Changing a minibinder against the cellobiose PTS subunit IIA

The starting design is a 76-residue minibinder whose two helices lie against a mostly helical face of its target, subunit IIA of the cellobiose-specific PTS transporter.

Target sequence: MNPEEVQVAAFEIILNSGNGRTVIHEAFAAMREGNYEDAAQKLEEANDEILLAHQAQTRLLQEYAGGTEIKIEIIMVHAQDHLMTTMTLREVALEMLELYKKVG

Starting binder sequence: SDDDDSDEDEEEKEEKKKKIKKEKKKMEKIIKKLAKKLEKAEEDGDDEDKKLTLFIFLSWAKPPLSFLDRQEKRLQ

Computed backbone of the complex, before any changes:
């Protein structure tokens, strides 16, 4: 892959992960308001965004595993931070939703 | 409990499960291939930069597989 193609893939991961993170925070807000069904729906919407980011990462990994020369760029590391932290945040949010249901 | 919306949700759920299973299989192949490349690079005495790059890409591939596995289980 040329550097521009790597940068596009990384930005796609960052964009979709960021969209997912925004929706997760909306889910937390819904939890605080007692709107648990809305929170659950927002966490499903966030999952769709995370899957888009994952698919962009998968294309990059397939290229590398297939023998394409790819050098690690700082933007790729940044993209991994976005993807991994958003995935983790959603899983924590799912647990928090169950806790809110019990204490509410 | 047996309304039309419930039946449509089950069909959509099954389609999503199939899609996730395909993505899991794809990621499993990538991980297996990267792991073999790293093992061969270690046996061949390749330079440390090449081995580190393979290790990094391998480490980036594993968490998405775990994520997909948890998504598949949630749909059961």
């Amino acid at each position: 892959m040329n550097p521009e193609e790597v940068q596009v893939a990384a930005f796609e991961i960052i964009l979709n992960s960021g969209n997912g993170r925004t929706v997760i925070h909306e889910a937390f807000a819904a939890m605080r308001e007692g709107n648990y069904e809305d929170a659950a729906q927002k966490l499903e919407e966030a999952n769709d965004e995370i899957l888009l980011a994952h698919q962009a990462q998968t294309r990059l990994l397939q290229e590398y595993a297939g023998g394409t020369e790819i050098k690690i760029e700082i933007i790729m590391v940044h993209a991994q931070d976005h993807l991994m932290t958003t995935m983790t945040l959603r899983e924590v949010a799912l647990e928090m939703l169950e806790l809110y249901k019990k204490v509410g | 409990s047996d309304d039309d919306d419930s039946d449509e949700d089950e069909e959509e759920k099954e389609e999503k499960k199939k899609k996730i299973k395909k993505e899991k299989k794809k990621m499993e192949k990538i991980i297996k291939k990267l792991a073999k490349k790293l093992e061969k690079a270690e046996e061949d005495g390749d330079d440390e930069d090449k081995k580190l790059t393979l290790f990094i890409f391998l480490s980036w591939a594993k968490p998405p597989l775990s994520f997909l596995d948890r998504q598949e289980k949630r749909l059961q």

All structures and outcomes described here are predictions from computation, and none has been checked by experiment.

The binder's first helix rests M27, I30 and L34 along the target's stretch from H54 to A65, while its K16 forms salt bridges with target E44 and D48. On the second helix, binder F57 sits among target L61, Y64, I70, I72 and M76, with binder W60 nearby against M76, V77 and Q80. Further along, binder P63 and P64 meet target M84, F67 meets I50 and M87, and R70 pairs with E91. Each candidate makes one or more changes to the best design so far and is compared with it.

1. What happens with P63N, in the binder's second helix? Computed binding goes up, and this becomes the best design so far. Asparagine lies against target M84, as proline did. The new contacts appear elsewhere: binder E23 hydrogen-bonds to target T58, and binder P64 packs against target H54 and M87. Removing one of two consecutive prolines may let the backbone settle more comfortably on the target.

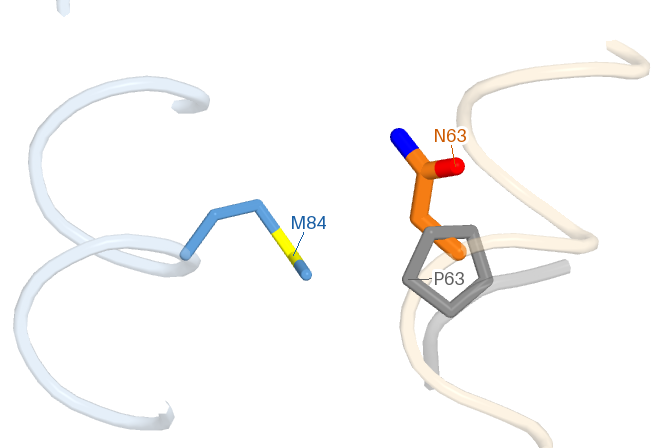
P63N beside target M84, with the old side chain in gray, the new one in orange and target residues in blue. In every panel, a dashed line is a polar contact in that particular model; only those that persist from model to model count as bonds in the text.

2. How does D3A, near the start of the first helix, affect the design? It ranks about the same, so D3 stays. Neither aspartate nor alanine makes lasting contact with the target, which probably explains why removing the charge matters so little.

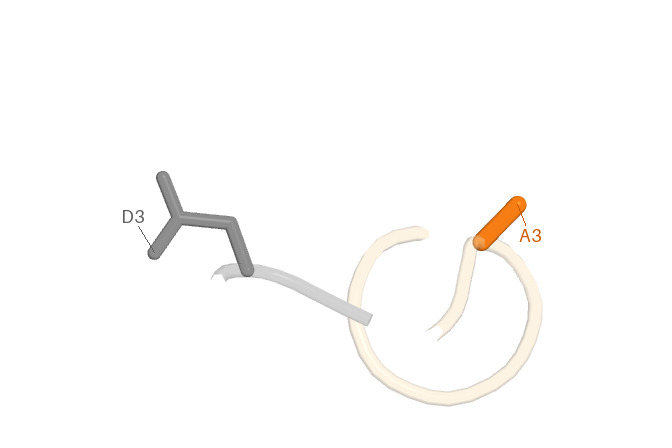
D3A, with the old binder laid onto the new pose and no target residue near enough to be drawn.

3. What comes of W60V/P64T/Q71Y, all in the second helix? The candidate ranks lower and is dropped. Valine at 60 touches target Q57, L61 and Q80, but lacks the tryptophan's packing on M76 and V77 and its backbone hydrogen bond to Q57. Threonine at 64 keeps target H54 and bonds to Q57, while letting go of M87. Tyrosine at 71 merely leans on target N47, where glutamine bonded to N47 and R90. Binder E23 and K26 also lose contacts with target T58. Shrinking the large ring at 60 is a plausible cost, though the changes cannot be judged separately.

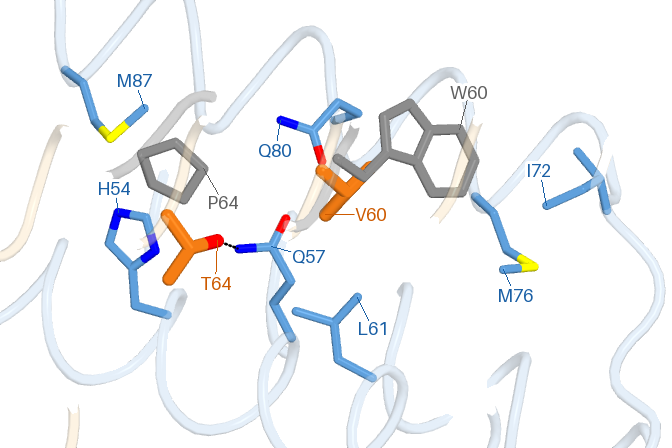
W60V and P64T with target H54, Q57, L61, I72, M76, Q80 and M87.

4. How does E23I/F57I/L68I fare? Computed binding goes down, and none of the changes is kept. Isoleucine at 23, in the first helix, still packs on target H54 and Q55 but cannot make glutamate's hydrogen bonds to H54 and T58. At 57 it retains target Y64 and I72 while losing L61, I70 and M76, and at 68 it meets H54 as leucine did. Binder T53 and L54 also come away from target Y64. New contacts from binder I20, K37 and W60 apparently do not make up for these losses.

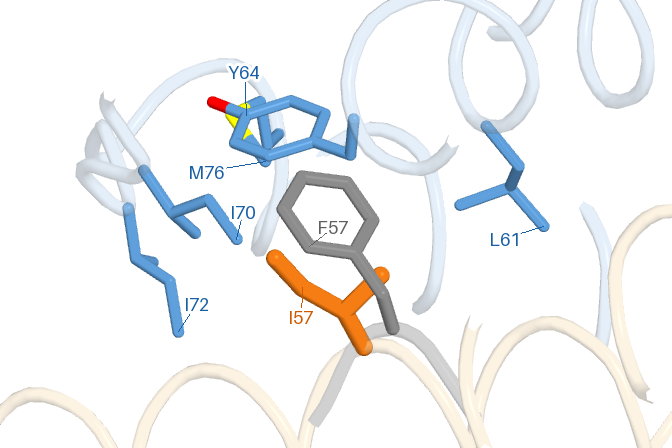
F57I among target L61, Y64, I70, I72 and M76.

5. What does F57L do on its own? Computed binding falls sharply, so F57 remains. Of the phenylalanine's partners, target L61, Y64, I70, I72 and M76, leucine keeps only Y64. Binder T53 and L54 again lose their hold on that tyrosine. Leucine is hydrophobic too, so the likely issue is size and shape: a broad, flat ring spans this patch in a way that neither leucine nor isoleucine does.

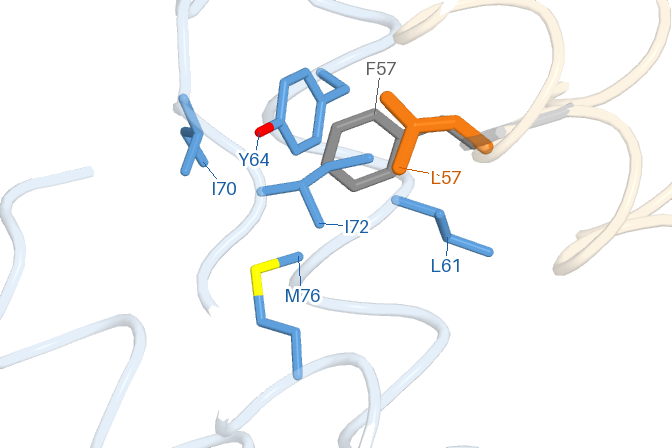
F57L with target L61, Y64, I70, I72 and M76.

6. Where does E23N/L54M/R74N leave the design? It ranks lower and is set aside. The shorter asparagine at 23 only grazes target L51, H54 and Q55, without glutamate's hydrogen bonds. Methionine at 54 hardly reaches target Y64, on which leucine packed. Asparagine at 74, near the binder's end, removes a positive charge close to target R90 but just brushes L94. Looser contact at 23 and 54 may outweigh any relief from repulsion.

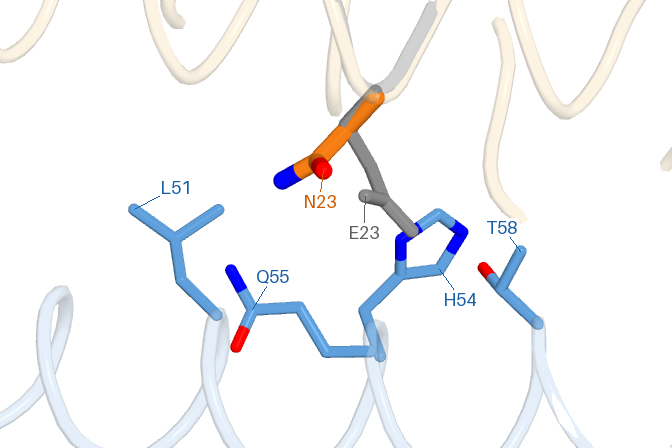
E23N near target L51, H54, Q55 and T58.

7. What is the effect of K16W/K50M/A61G? The candidate ranks far lower and is discarded. No reliable bound arrangement is predicted, so its contacts cannot be read. In the best design so far, binder K16 pairs with target E44 and D48, while binder K50 and A61 only skim target Y64 and L61, respectively. Tryptophan cannot form those salt bridges, and glycine tends to loosen a helix, but either explanation is conjecture.

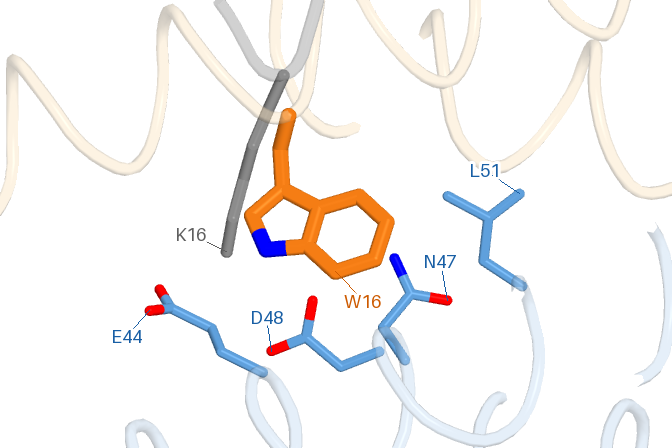
K16W with target E44, N47, D48 and L51.

8. How does the binder respond to L34F/A61S/R70H? Computed binding drops steeply, the placement on the target becomes uncertain, and the changes are left behind. Binder L34 had packed on target Y64 and A65, A61 had lightly touched L61, and R70 had paired with E91. A bulkier ring at 34 could crowd its neighbours, and the shorter, mostly neutral histidine is a poor substitute in a salt bridge. This candidate and the previous one both replace A61, but neither isolates its role.

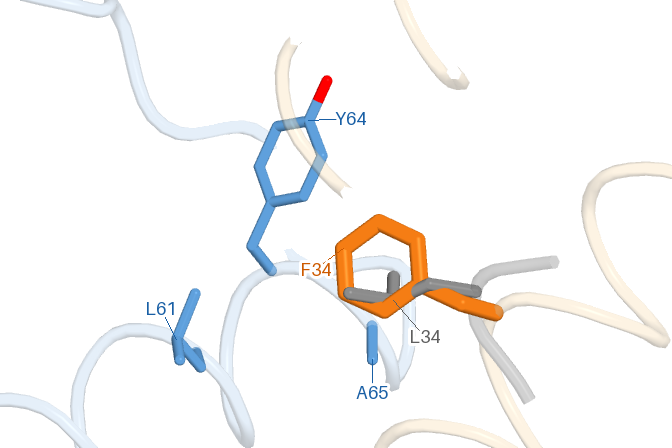
L34F with target L61, Y64 and A65.

9. What follows from K33A, in the first helix? Computed binding is essentially unchanged, and lysine stays. Its long side chain lies against target A65, which alanine scarcely reaches. That contact therefore seems to contribute little.

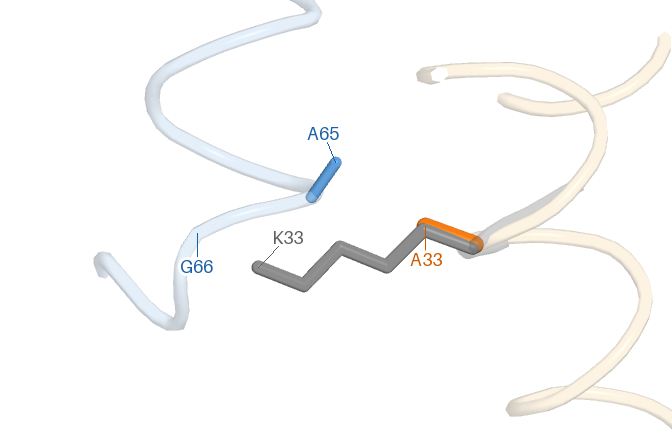
K33A beside target A65 and G66.

10. What difference does Q71E make? The ranking holds about level, so Q71 is retained. Glutamate keeps the hydrogen bond to target N47 and turns the bond with R90 into a salt bridge, but it also brings a negative charge close to target E44. The attraction and repulsion may roughly cancel.

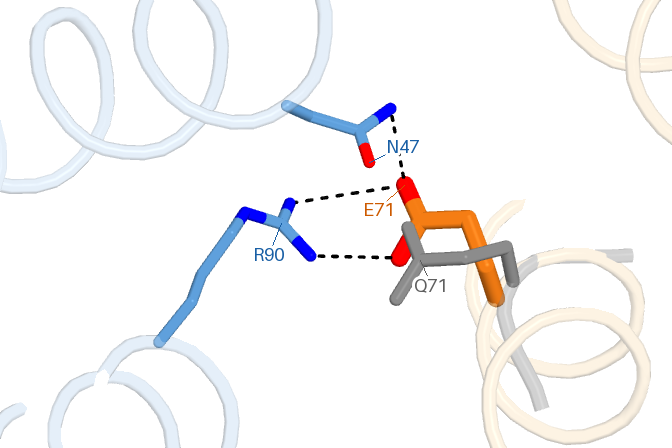
Q71E with target N47 and R90.

11. How does F67Y, in the second helix, compare? It ranks higher and joins P63N in the best design so far. The ring still packs on target I50 and M87 and now meets E91, while the added hydroxyl hydrogen-bonds to N47 and R90. Binder Q71 also gains a bond to target E91. Tyrosine appears to suit a hydrophobic spot with a polar rim. The gain comes even though binder K16 loses its salt bridge to target D48, E23 its bond to T58, and P64 its packing on H54.

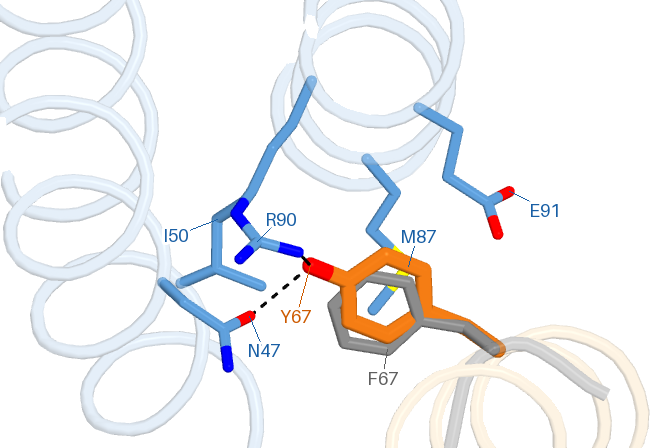
F67Y among target N47, I50, M87, R90 and E91.

12. What results from D2N/L68H/R74Y? Computed binding goes down, and the candidate is not carried forward. Binder position 2 stays clear of the target. Histidine at 68 trades leucine's packing on target H54 for a hydrogen bond, and tyrosine at 74 trades arginine's packing on L94 for a bond to E95. Binder E23 loses its bond to target H54 and R70 its packing on E91, although K16 regains D48. The new hydrogen bonds may not repay the lost packing, but the contacts identify no single cause.

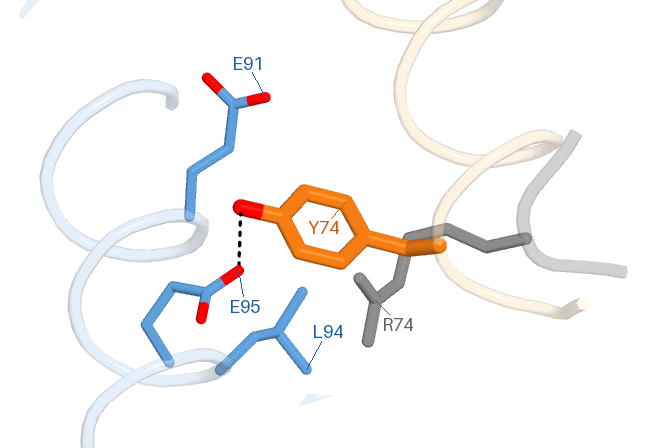
R74Y near target E91, L94 and E95.

13. What does S6D/L54V/P64Q bring? Computed binding goes up, and all of these changes enter the best design so far. Binder position 6 remains away from the target, and valine at 54 packs on target Y64 as leucine did. At binder position 64, proline lay against target M84, whereas glutamine packs on H54 and hydrogen-bonds to its backbone and to Q57 and T58. Binder K37 and Y67 gain packing on target Y64 and H54, respectively, while E23 withdraws from H54 and Q55. The glutamine network is the most visible explanation, although the gain belongs to the changes as a group.

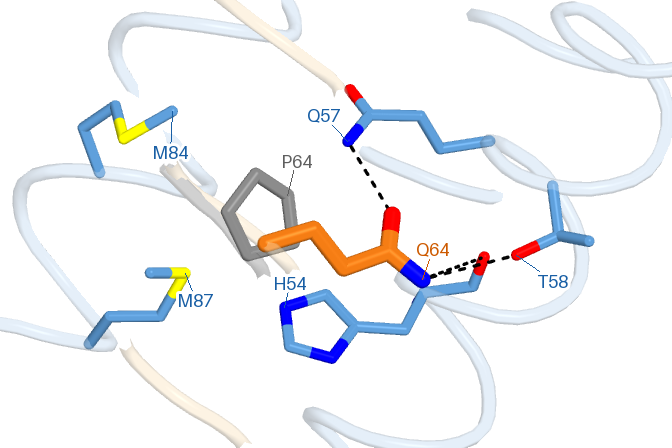
P64Q with target H54, Q57, T58, M84 and M87.

14. What happens when Q64R is made alone? The design ranks lower, so glutamine stays. Arginine packs on target H54 and bonds to it, but the links to Q57 and T58 disappear, as does the bond from binder Y67 to target R90. Glutamine's compact amide can both donate and accept hydrogen bonds, which probably fits this polar cluster better than a longer, charged donor.

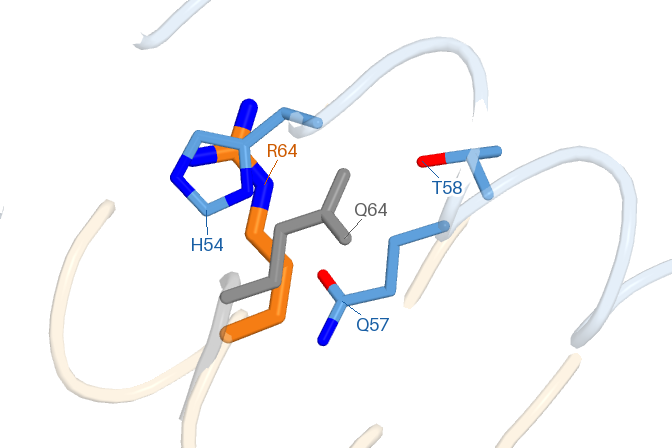
Q64R with target H54, Q57 and T58.

15. How does E23Q/I30D/Y67F turn out? It ranks much lower and is dropped. Binder position 23 goes from faint contact to none that lasts. Aspartate at 30 touches target Q62 and A65 but gives up isoleucine's packing on L61, and a charge is likely unwelcome near that hydrophobic surface. Phenylalanine at 67 keeps target I50, H54 and M87 but loses E91 and the bonds to N47 and R90. Binder Q71 also loses its bonds to target R90 and E91. Undoing the earlier gain from tyrosine probably accounts for some of the decline, with I30D a plausible further cost.

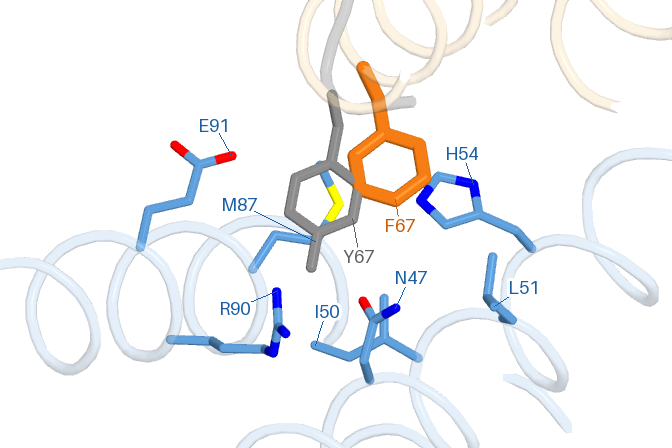
Y67F among target N47, I50, L51, H54, M87, R90 and E91.

16. What does K50Y do in the second helix? Computed binding stays about where it was, and K50 is kept. Lysine and tyrosine both only graze target Y64, so the added ring seems to find little to pack against.

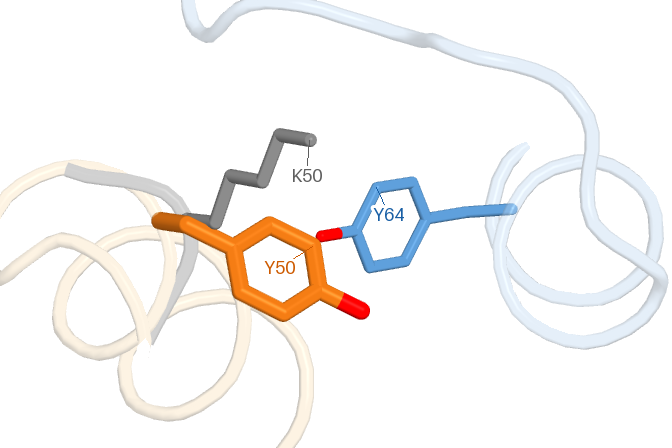
K50Y beside target Y64.

The best design overall is candidate 13, which carries S6D/L54V/P63N/P64Q/F67Y. It ranks far higher than the starting design, and its interface is predicted with confidence.

Final binder sequence: SDDDDDDEDEEEKEEKKKKIKKEKKKMEKIIKKLAKKLEKAEEDGDDEDKKLTVFIFLSWAKNQLSYLDRQEKRLQ

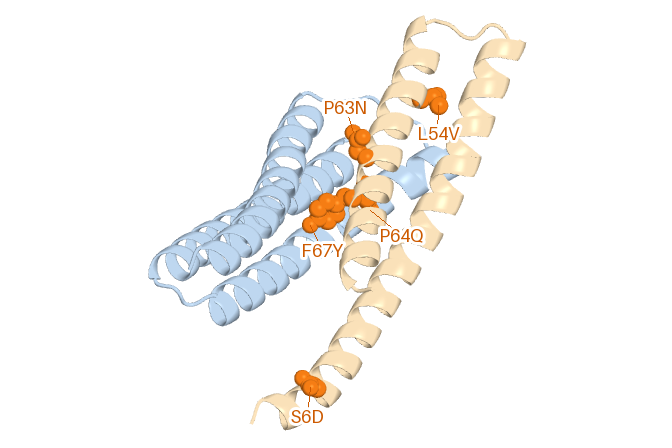
The whole final complex, with the target in pale blue, the binder in pale orange and the side chains that differ from the start as orange spheres.

Against this target, the predictions favor a hydrophobic anchor with well-matched polar contacts further along the helix. The clearest preferences are phenylalanine at binder position 57, spanning target L61, Y64, I70, I72 and M76; tyrosine at 67, packing on I50 and M87 while bonding to N47 and R90; and glutamine over arginine at 64, for H54, Q57 and T58. At 63, beside target M84, asparagine is preferred to proline.

The best design also keeps nonpolar binder residues M27, I30, L34, V54, W60 and L68 against the target, and pairs binder K16, R70 and R74 with target E44, E91 and E95. Support for these is less direct, since they were changed only in combinations or not at all. Single changes at binder positions 3, 33, 50 and 71 make little predicted difference. The predictions argue against replacing the ring at 57 with a branched aliphatic side chain or removing the hydroxyl at 67. More tentatively, they discourage shrinking W60, putting a charge at 30, or disturbing the binder's salt bridges.